Mutating a nanobody against a peptidase C39 domain

The target was a peptidase C39 domain-containing protein from Enterobacterales, possibly a single domain of a larger chain. The site combined a helical surface, bearing charged and hydrophobic side chains, with neighboring loops and both ends of the chain. All structures and binding effects described here were inferred by computation, and none was observed experimentally.

Target sequence: MKMTYKHIQQPCQHEGCGIAVMARLLQKTYEETLHIAMEKGFCDKYKRVNLAQMKRFLLYIGLENVSFIKHDGASEPKNNGIFHGRWDNVTSGARHWIACYEGLYFDPLLPHPVPHLPEGFHVTQIFNHP

Starting nanobody: DVQLVESGGGLVQPGGSLRLSCAYSGSISSIHSMDWYRQAPGKERELVAGILYVGLLGADSTNYADSVKGRFTISRDSAKNTVYLQMNSLKPEDTAVYYCNAEKVTEDGIYRYWGQGTQVTVSS

Here is the predicted structure of the unmutated complex.
């Protein structure tokens, strides 16, 4: 199985990161993926994706035995997968989704993948994929 | 703008096999999934098997209703624009009209197309 390096940026700073990660996995545009997520119940009406919704999406695209592994937030995980986490000192409660593949982080806030996680971001849940 | 034509239905004895075909034409570049549904008299239409055209995480993703898992197989031949439902070990409970369904995903939304259906009758 070969993952592409295609990066999908979210359309605004506060919404859509889970949709962008899904779009990368589907190899579709953000807007095409948003229609799927809304129709199939993989996000809320504000385009936010929680762990249960992402799990349903991963099962929908054919992955088996999907479970998220808790991560301590102190280290920078490097396995291929998708990561859920939280920001330091952000009282707005923003959670964030980032994909990782072959040592690069596909952060939907950025226009291009990068070799390090954003400063102040702590991974709390991991789904590893091949 | 997507057209679907089912074929391959018929009368078969319990334990027998049939292969249904769904040929699709028209604007097919954005087809996201193809599914088989069935509807028995007096019952609601139910999903039987689906094939999701996923490129990134591997080959096509398939799924099956519990009642047909292990007996039915969905597959596709993209060169022929055709999806198949191989039905083995048929039971009287499989008697229904079988429908092909396509989902096309575009920037404007999700569009669904249905075939006319093909009758499958399993009877001794």
């Amino acid at each position: 199985m070969k993952m592409t390096y295609k990066h999908i940026q979210q359309p605004c700073q506060h919404e859509g990161c889970g949709i962008a990660v899904m779009a990368r996995l589907l190899q579709k545009t953000y807007e095409e993926t948003l229609h799927i997520a809304m129709e199939k119940g993989f996000c809320d009406k504000y385009k936010r994706v929680n762990l249960a919704q992402m799990k349903r999406f991963l099962l929908y695209i054919g992955l088996e035995n999907v479970s998220f592994i808790k991560h301590d937030g102190a280290s920078e995980p490097k396995n291929n997968g998708i990561f859920h986490g939280r920001w330091d000192n952000v009282t707005s409660g923003a959670r964030h989704w980032i994909a990782c593949y072959e040592g690069l982080y596909f952060d939907p806030l950025l226009p291009h993948p990068v070799p390090h996680l954003p400063e102040g971001f702590h991974v709390t849940q991991i789904f590893n994929h091949p | 703008d997507v057209q679907l034509v089912e074929s391959g239905g018929g009368l078969v004895q319990p334990g027998g096999s049939l292969r249904l075909s769904c040929a699709y034409s028209g604007s097919i570049s954005s087809i996201h999934s193809m599914d088989w549904y069935r509807q028995a008299p007096g019952k609601e239409r139910e999903l039987v098997a689906g094939i999701l055209y996923v490129g990134l995480l591997g080959a096509d993703s398939t799924n099956y209703a519990d009642s047909v898992k292990g007996r039915f197989t969905i597959s596709r031949d993209s060169a022929k624009n055709t999806v198949y439902l191989q039905m083995n070990s048929l039971k009287p409970e499989d008697t229904a009209v079988y429908y092909c369904n396509a989902e096309k995903v575009t920037e404007d939304g999700i569009y669904r197309y249905w075939g006319q259906g093909t009758q499958v009758t399993v009877s001794s």

Residues are numbered sequentially along each chain, without an antibody numbering scheme. The binder's CDR2 loop lay against the target's Leu25, Tyr60, Ile61 and Leu63, while CDR3 ran along the target from Thr29 to Lys40. Each design mutated the current lead, initially this starting nanobody.

The first design combined G55A in CDR2 with D108S in CDR3. Gly55 had only grazed the target's Gln27, and Asp108 its His35. As far as binding the target goes, the pair was predicted to be beneficial, and it became the current lead. Ala55 now packed against Gln27, while Ser108 remained peripheral. The binder's Leu56 gained the target's Met1, although its Leu52 lost the target's Ile61. The added methyl group may have filled a small gap, and removing a negative charge near an acidic helix may also have helped, but neither mutation was tested alone.

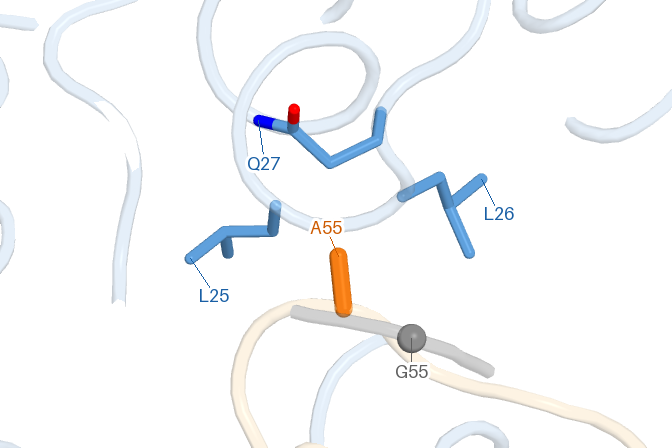
G55A near the target's Leu25, Leu26 and Gln27, with the old side chain in gray, the new one in orange and target residues in blue. Each close-up shows one of several predicted models, with close polar atoms joined by dashes; the discussion ignores those that don't recur across predictions.

Next came E103Y and E107R in CDR3. Glu103 had formed a salt bridge with the target's Lys40, close to its Glu39. Glu107 had hydrogen-bonded to the target's Thr29 and, through its backbone, to His35, while resting against Glu31 near Glu32. Versus the current lead, this design was predicted to bind far worse, and no reliable complex emerged. Arginine might seem suited to such acidic surroundings, but losing the Thr29 bond or the salt bridge may have outweighed any attraction.

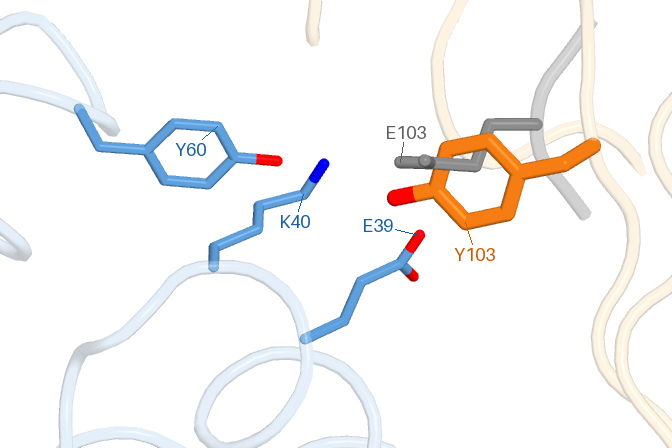
E103Y overlaid on the earlier pose, with the target's Glu39, Lys40 and Tyr60.

S30G in CDR1 was paired with L57N in CDR2. Ser30 had made no lasting contact, whereas Leu57 had rested on the target's Gly62 and Leu63. Looking at this pair, the computed binding verdict was unfavorable. Gly30 stayed clear of the target and Asn57 touched Met1 instead. The binder's Leu52 and Leu56 picked up the target's Ile61, but Ala55 lost Gln27 and Leu56 lost Leu25. A polar amide probably suited this hydrophobic patch poorly, though glycine could also have loosened CDR1.

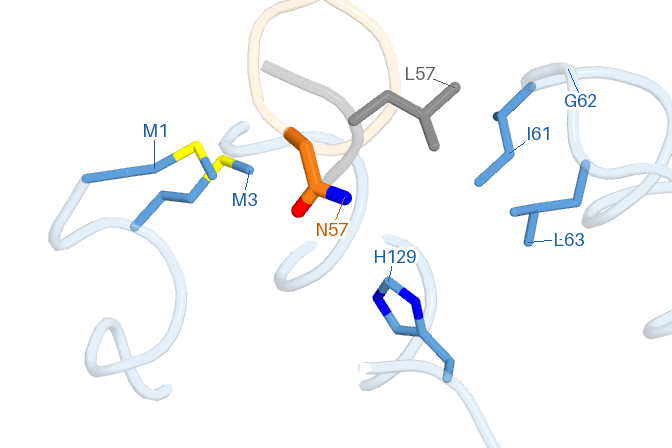
L57N among the target's Met1, Met3, Ile61, Gly62, Leu63 and His129.

Another design joined L52F in CDR2 to S108D. Leu52 had packed against the target's Tyr60, and Ser108 had only brushed its His35. Predicted affinity for this variant went down sharply, and it could not be placed on the target with confidence. Since the starting nanobody had accommodated Asp108, suspicion fell mainly on the larger, more rigid phenylalanine.

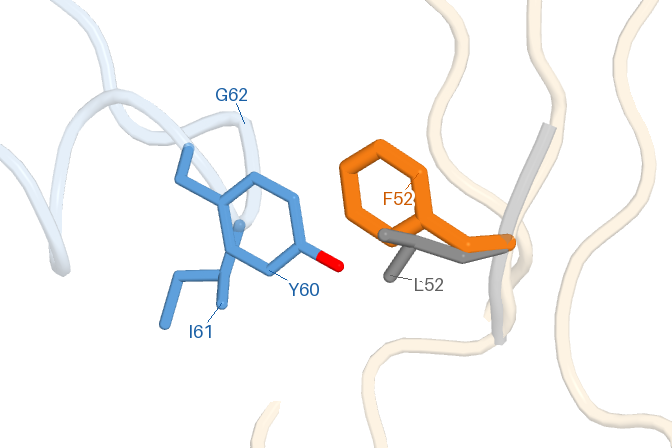
L52F overlaid on the earlier pose, with the target's Tyr60, Ile61 and Gly62.

L52F was then combined with E107D, altering the leucine against the target's Tyr60 and the glutamate bonded to its Thr29 and His35. Our model estimated that the pair greatly diminished binding, again without a dependable pose. This fitted crowding at binder position 52, but aspartate, one carbon shorter than glutamate, might also have fallen short of Thr29.

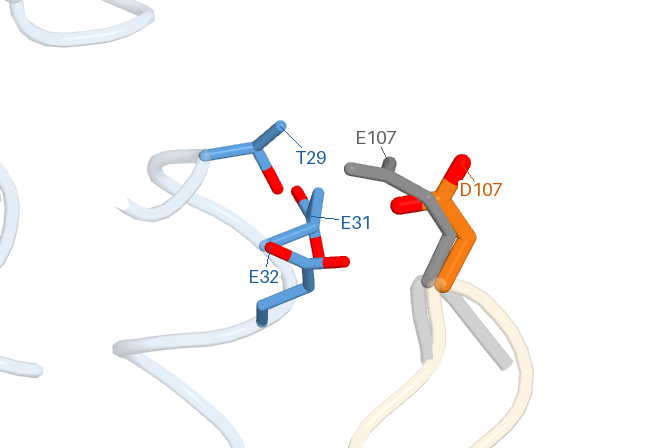
E107D overlaid on the earlier pose, with the target's Thr29, Glu31 and Glu32.

L56A and I110P changed a hydrophobic residue in each of CDR2 and CDR3. Leu56 had nestled among the target's Met1, Met3, Leu25, Leu63 and His129, with a backbone-to-backbone hydrogen bond to Leu25. Ile110 had lain across the target's His35, Ile36 and Glu39. For binding, the combination was predicted to be highly detrimental. Ala56 kept the backbone bond but packed only against Met3 and Leu25, and Pro110 retained only His35. Both patches probably needed the reach of a larger aliphatic side chain.

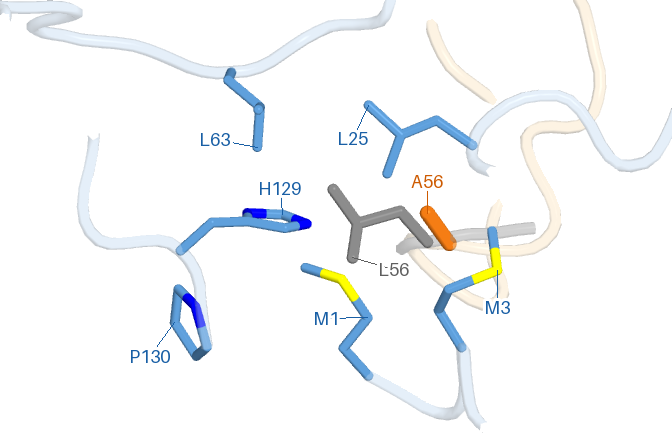
L56A with the target's Met1, Met3, Leu25, Leu63, His129 and Pro130.

K104T and R112Y followed, both in CDR3. Lys104 had no persistent partner, while Arg112 had formed a salt bridge with the target's Glu39, close to the like-charged Lys40. Versus the current lead, this design was predicted to bind better, and both mutations were carried forward. Tyr112 hydrogen-bonded to Glu39, and Thr104 remained out of contact. The binder's Val105 gained the target's Lys28, while framework Ser61 lost its bond to the backbone of the target's Gly62. Tyrosine plausibly satisfied Glu39 without repelling Lys40, although an indirect contribution from Thr104 could not be excluded.

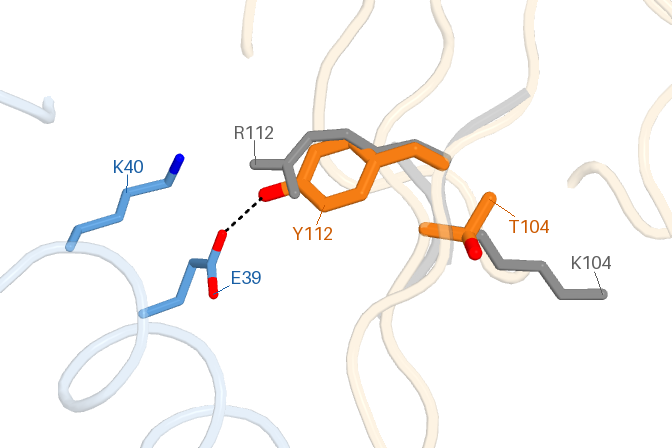
R112Y and K104T beside the target's Glu39 and Lys40.

The next design carried V54T in CDR2 and T106I in CDR3. Val54 had packed against the target's Ile61, and Thr106 had skimmed its Glu32 and His35. Here the computed binding verdict was unfavorable. Thr54 hardly reached Ile61, Ile106 added no real packing, and the binder's Leu56 lost its backbone bond to the target's Leu25. Threonine resembles valine in shape, but trading a methyl for a hydroxyl probably weakened a hydrophobic contact that steadied CDR2.

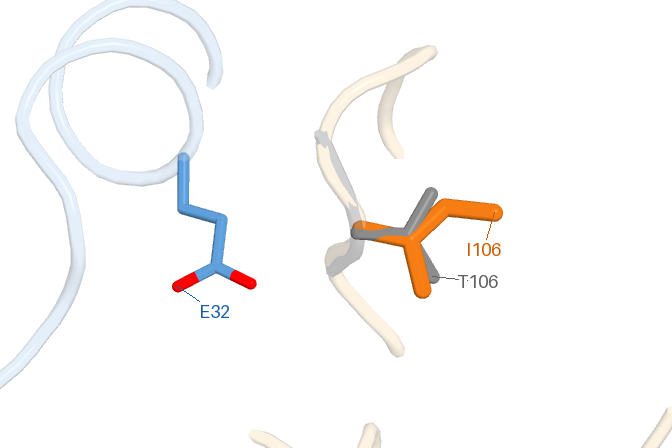
T106I beside the target's Glu32.

T106F was tried with G109E, also in CDR3. Thr106 had lightly touched the target's Glu32 and His35, and the backbone of Gly109 had hydrogen-bonded to that histidine. Predicted affinity fell steeply, and no credible binding arrangement was found. Glycine permits close approaches and backbone angles that other residues resist, so replacing it may have disrupted the loop. The bulk of Phe106 was another possible cause.

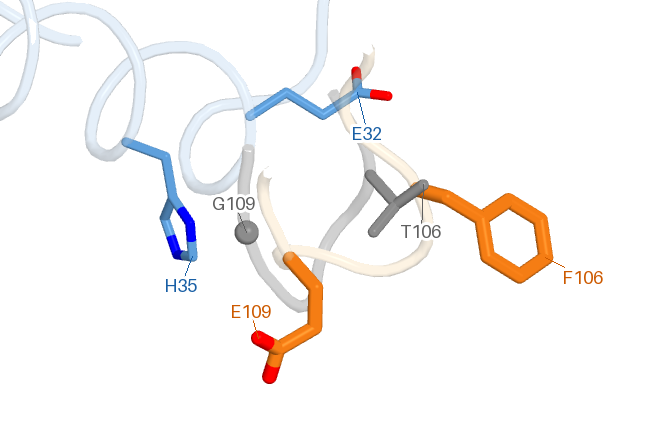
G109E and T106F with the target's Glu32 and His35.

In CDR2, A55N was combined with L57F. Ala55 had rested against the target's Gln27, and Leu57, in this lead, against its Met1. Our model estimated that the pair diminished binding greatly. Asn55 only grazed Gln27, while Phe57 reached Met3, Leu63 and His129. Meanwhile the binder's Val54 lost the target's Ile61, and Leu56 lost both His129 and its backbone bond to Leu25. The ring appeared to make its contacts at its neighbors' expense, though Asn55 may also have shifted the loop.

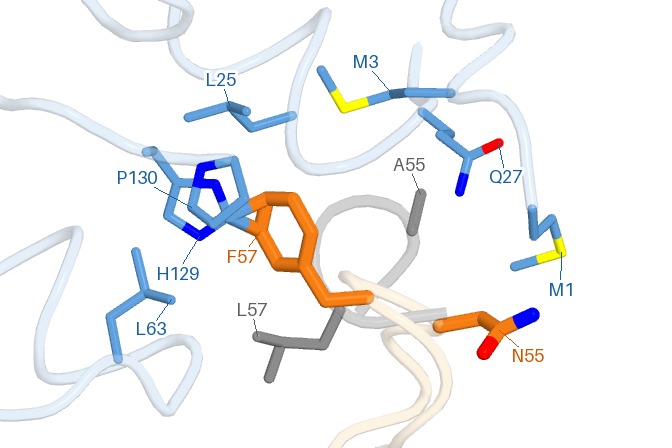
L57F and A55N with the target's Met1, Met3, Leu25, Gln27, Leu63 and His129.

L52V and Y112N replaced the leucine against the target's Tyr60 and the tyrosine bonded to its Glu39. As far as binding goes, they were predicted to be strongly detrimental. Val52 scarcely met Tyr60, and Asn112 found no stable partner. The binder's Glu103 came near the like-charged Glu39, Leu56 lost its bond to Leu25, and framework Ser61 lost a bond it had been making to the backbone of the target's Ile61. Both replacements were probably too short. Together with the phenylalanine designs, this suggested a narrow size preference at binder position 52.

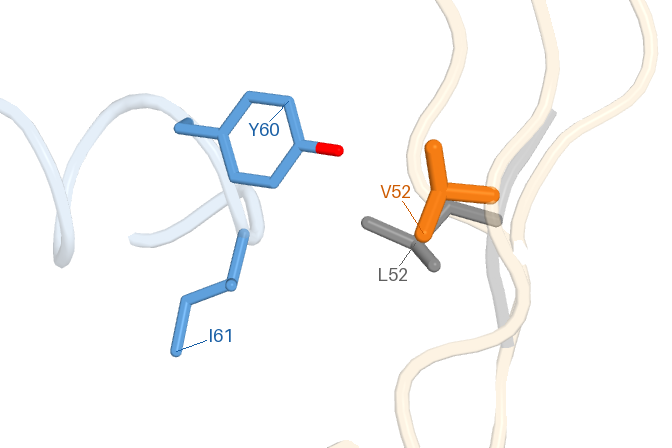
L52V beside the target's Tyr60 and Ile61.

E103R and Y112I altered the residues that had engaged the target's Lys40 and Glu39, respectively. Versus the current lead, the variant was expected to bind much worse, and its placement was too uncertain to read contacts from. Arginine would put a positive charge opposite Lys40, and an isoleucine side chain cannot hydrogen-bond to Glu39, so either could have been responsible.

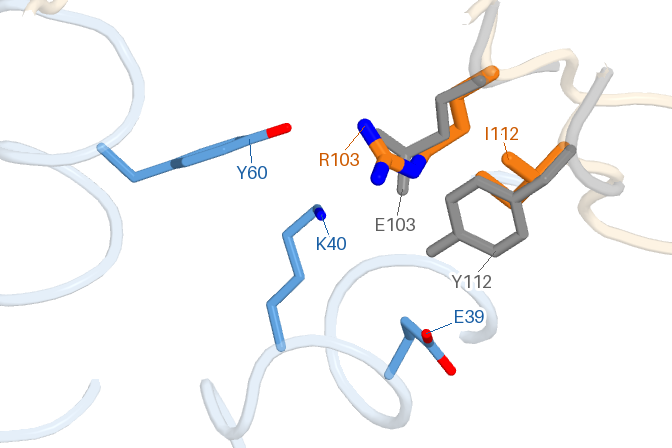
E103R and Y112I overlaid on the earlier pose, with the target's Glu39, Lys40 and Tyr60.

G109H and I110Y changed adjacent CDR3 residues. Gly109 had bonded to the target's His35 through its backbone, and Ile110 had covered His35, Ile36 and Glu39. The computed binding verdict was very unfavorable, with no trustworthy pose. The loop had lain close against the helix here and may have lacked room for the new rings.

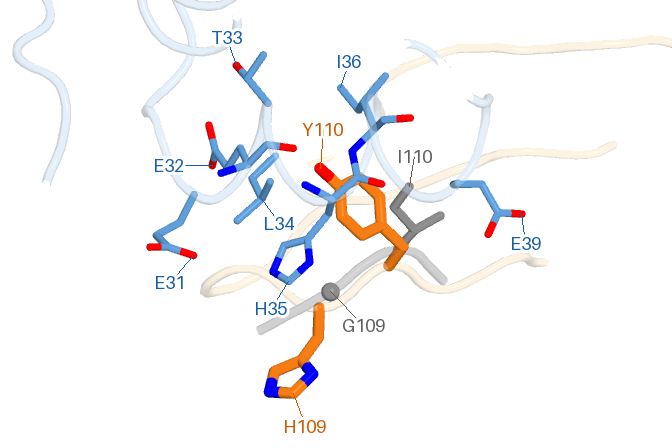
I110Y and G109H overlaid on the earlier pose, along the target's Glu31 to Ile36 and Glu39.

H32V in CDR1 came with G109Q. His32 had hydrogen-bonded to the target's Lys28 and Tyr60 and packed against Lys28 and Ile36, while Gly109 had bonded to its His35. Predicted affinity dropped heavily, and no convincing complex formed. Valine could not supply histidine's side-chain hydrogen bonds. Every Gly109 replacement had also fared poorly, although always alongside another mutation.

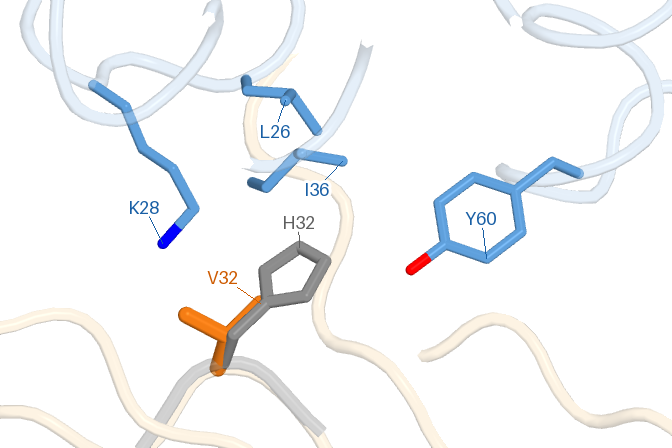
H32V overlaid on the earlier pose, with the target's Leu26, Lys28, Ile36 and Tyr60.

L57V was paired with Y112D. Leu57 had touched the target's Met1, and Tyr112 had bonded to its Glu39. Our model estimated that these mutations diminished binding. Val57 shifted to the target's Leu63, and Asp112 made no lasting contact. The binder's Leu56 and Ser61 lost their bonds to the target backbone, and Val105 lost the target's Lys28. Aspartate was probably too short, and its charge ill-suited to Glu39, while the smaller valine may have unsettled CDR2.

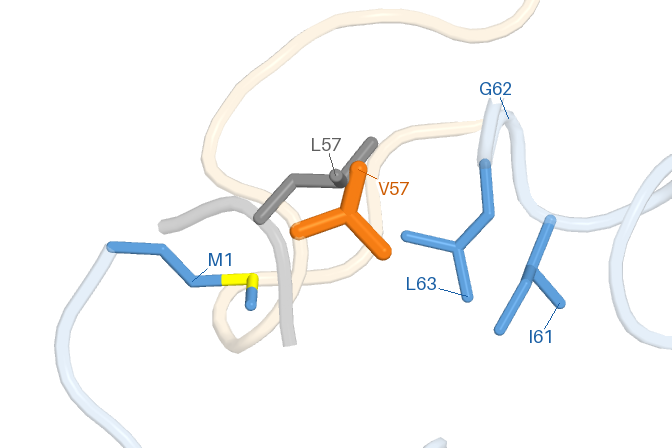
L57V with the target's Met1, Ile61, Gly62 and Leu63.

H32Y and I110T replaced the histidine bridging the target's Lys28 and Tyr60 and the isoleucine covering its His35, Ile36 and Glu39. For binding, the pair was predicted to be severely detrimental, and the pose could not be established. Tyrosine can hydrogen-bond, but its longer reach may not have matched the geometry that histidine satisfied. Threonine also offered the helix less hydrophobic surface.

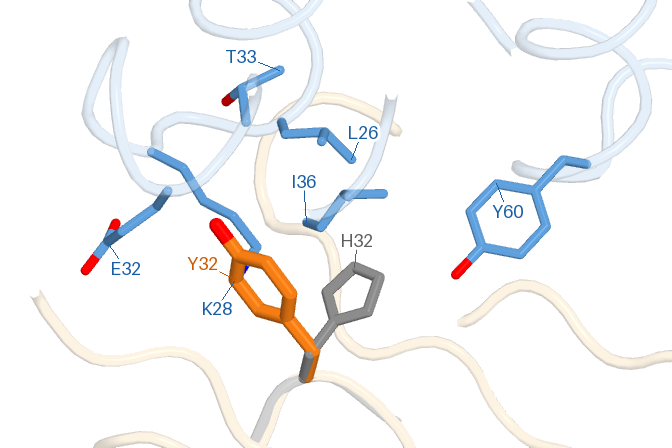
H32Y overlaid on the earlier pose, with the target's Leu26, Lys28, Glu32, Thr33, Ile36 and Tyr60.

The best design overall carried G55A, K104T, D108S and R112Y. It was predicted to bind better than the starting nanobody, with moderate confidence in its modelled interface.

Final nanobody: DVQLVESGGGLVQPGGSLRLSCAYSGSISSIHSMDWYRQAPGKERELVAGILYVALLGADSTNYADSVKGRFTISRDSAKNTVYLQMNSLKPEDTAVYYCNAETVTESGIYYYWGQGTQVTVSS

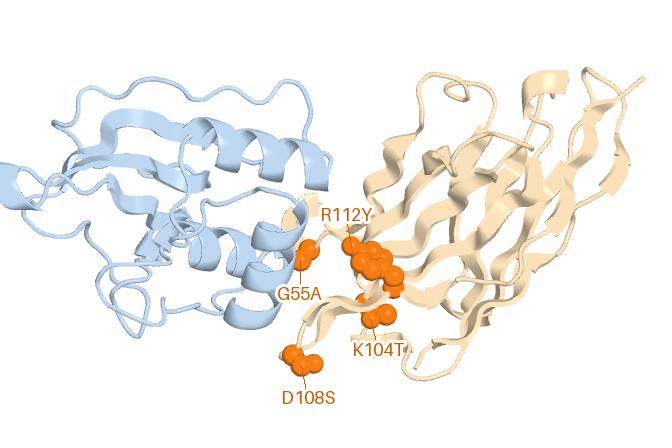
The whole final complex, with the target in pale blue, the binder in pale orange and side chains that differ from the start as orange spheres.

Because mutations came in pairs, preferences at single positions remained inferences. In CDR2, the predictions favored aliphatic side chains of closely matched size: Leu52 against the target's Tyr60, Val54 against Ile61, Ala55 against Gln27, and Leu56 and Leu57 in the patch around Met1, with Leu56 keeping its backbone bond to Leu25. In CDR1, they favored a compact polar ring, His32, between the target's Lys28 and Tyr60.

In CDR3, they favored Glu103 opposite the target's Lys40, Val105 against Ile36, Glu107 reaching Thr29, Gly109 close to His35, Ile110 along the helix, and a long, neutral hydrogen-bond donor, Tyr112, at Glu39. Small polar residues were accepted at the peripheral binder positions 104 and 108. The predictions argued against reversing the charge of either glutamate, adding a side chain at position 109, and replacing the fitted aliphatic residues with shorter, polar or aromatic ones.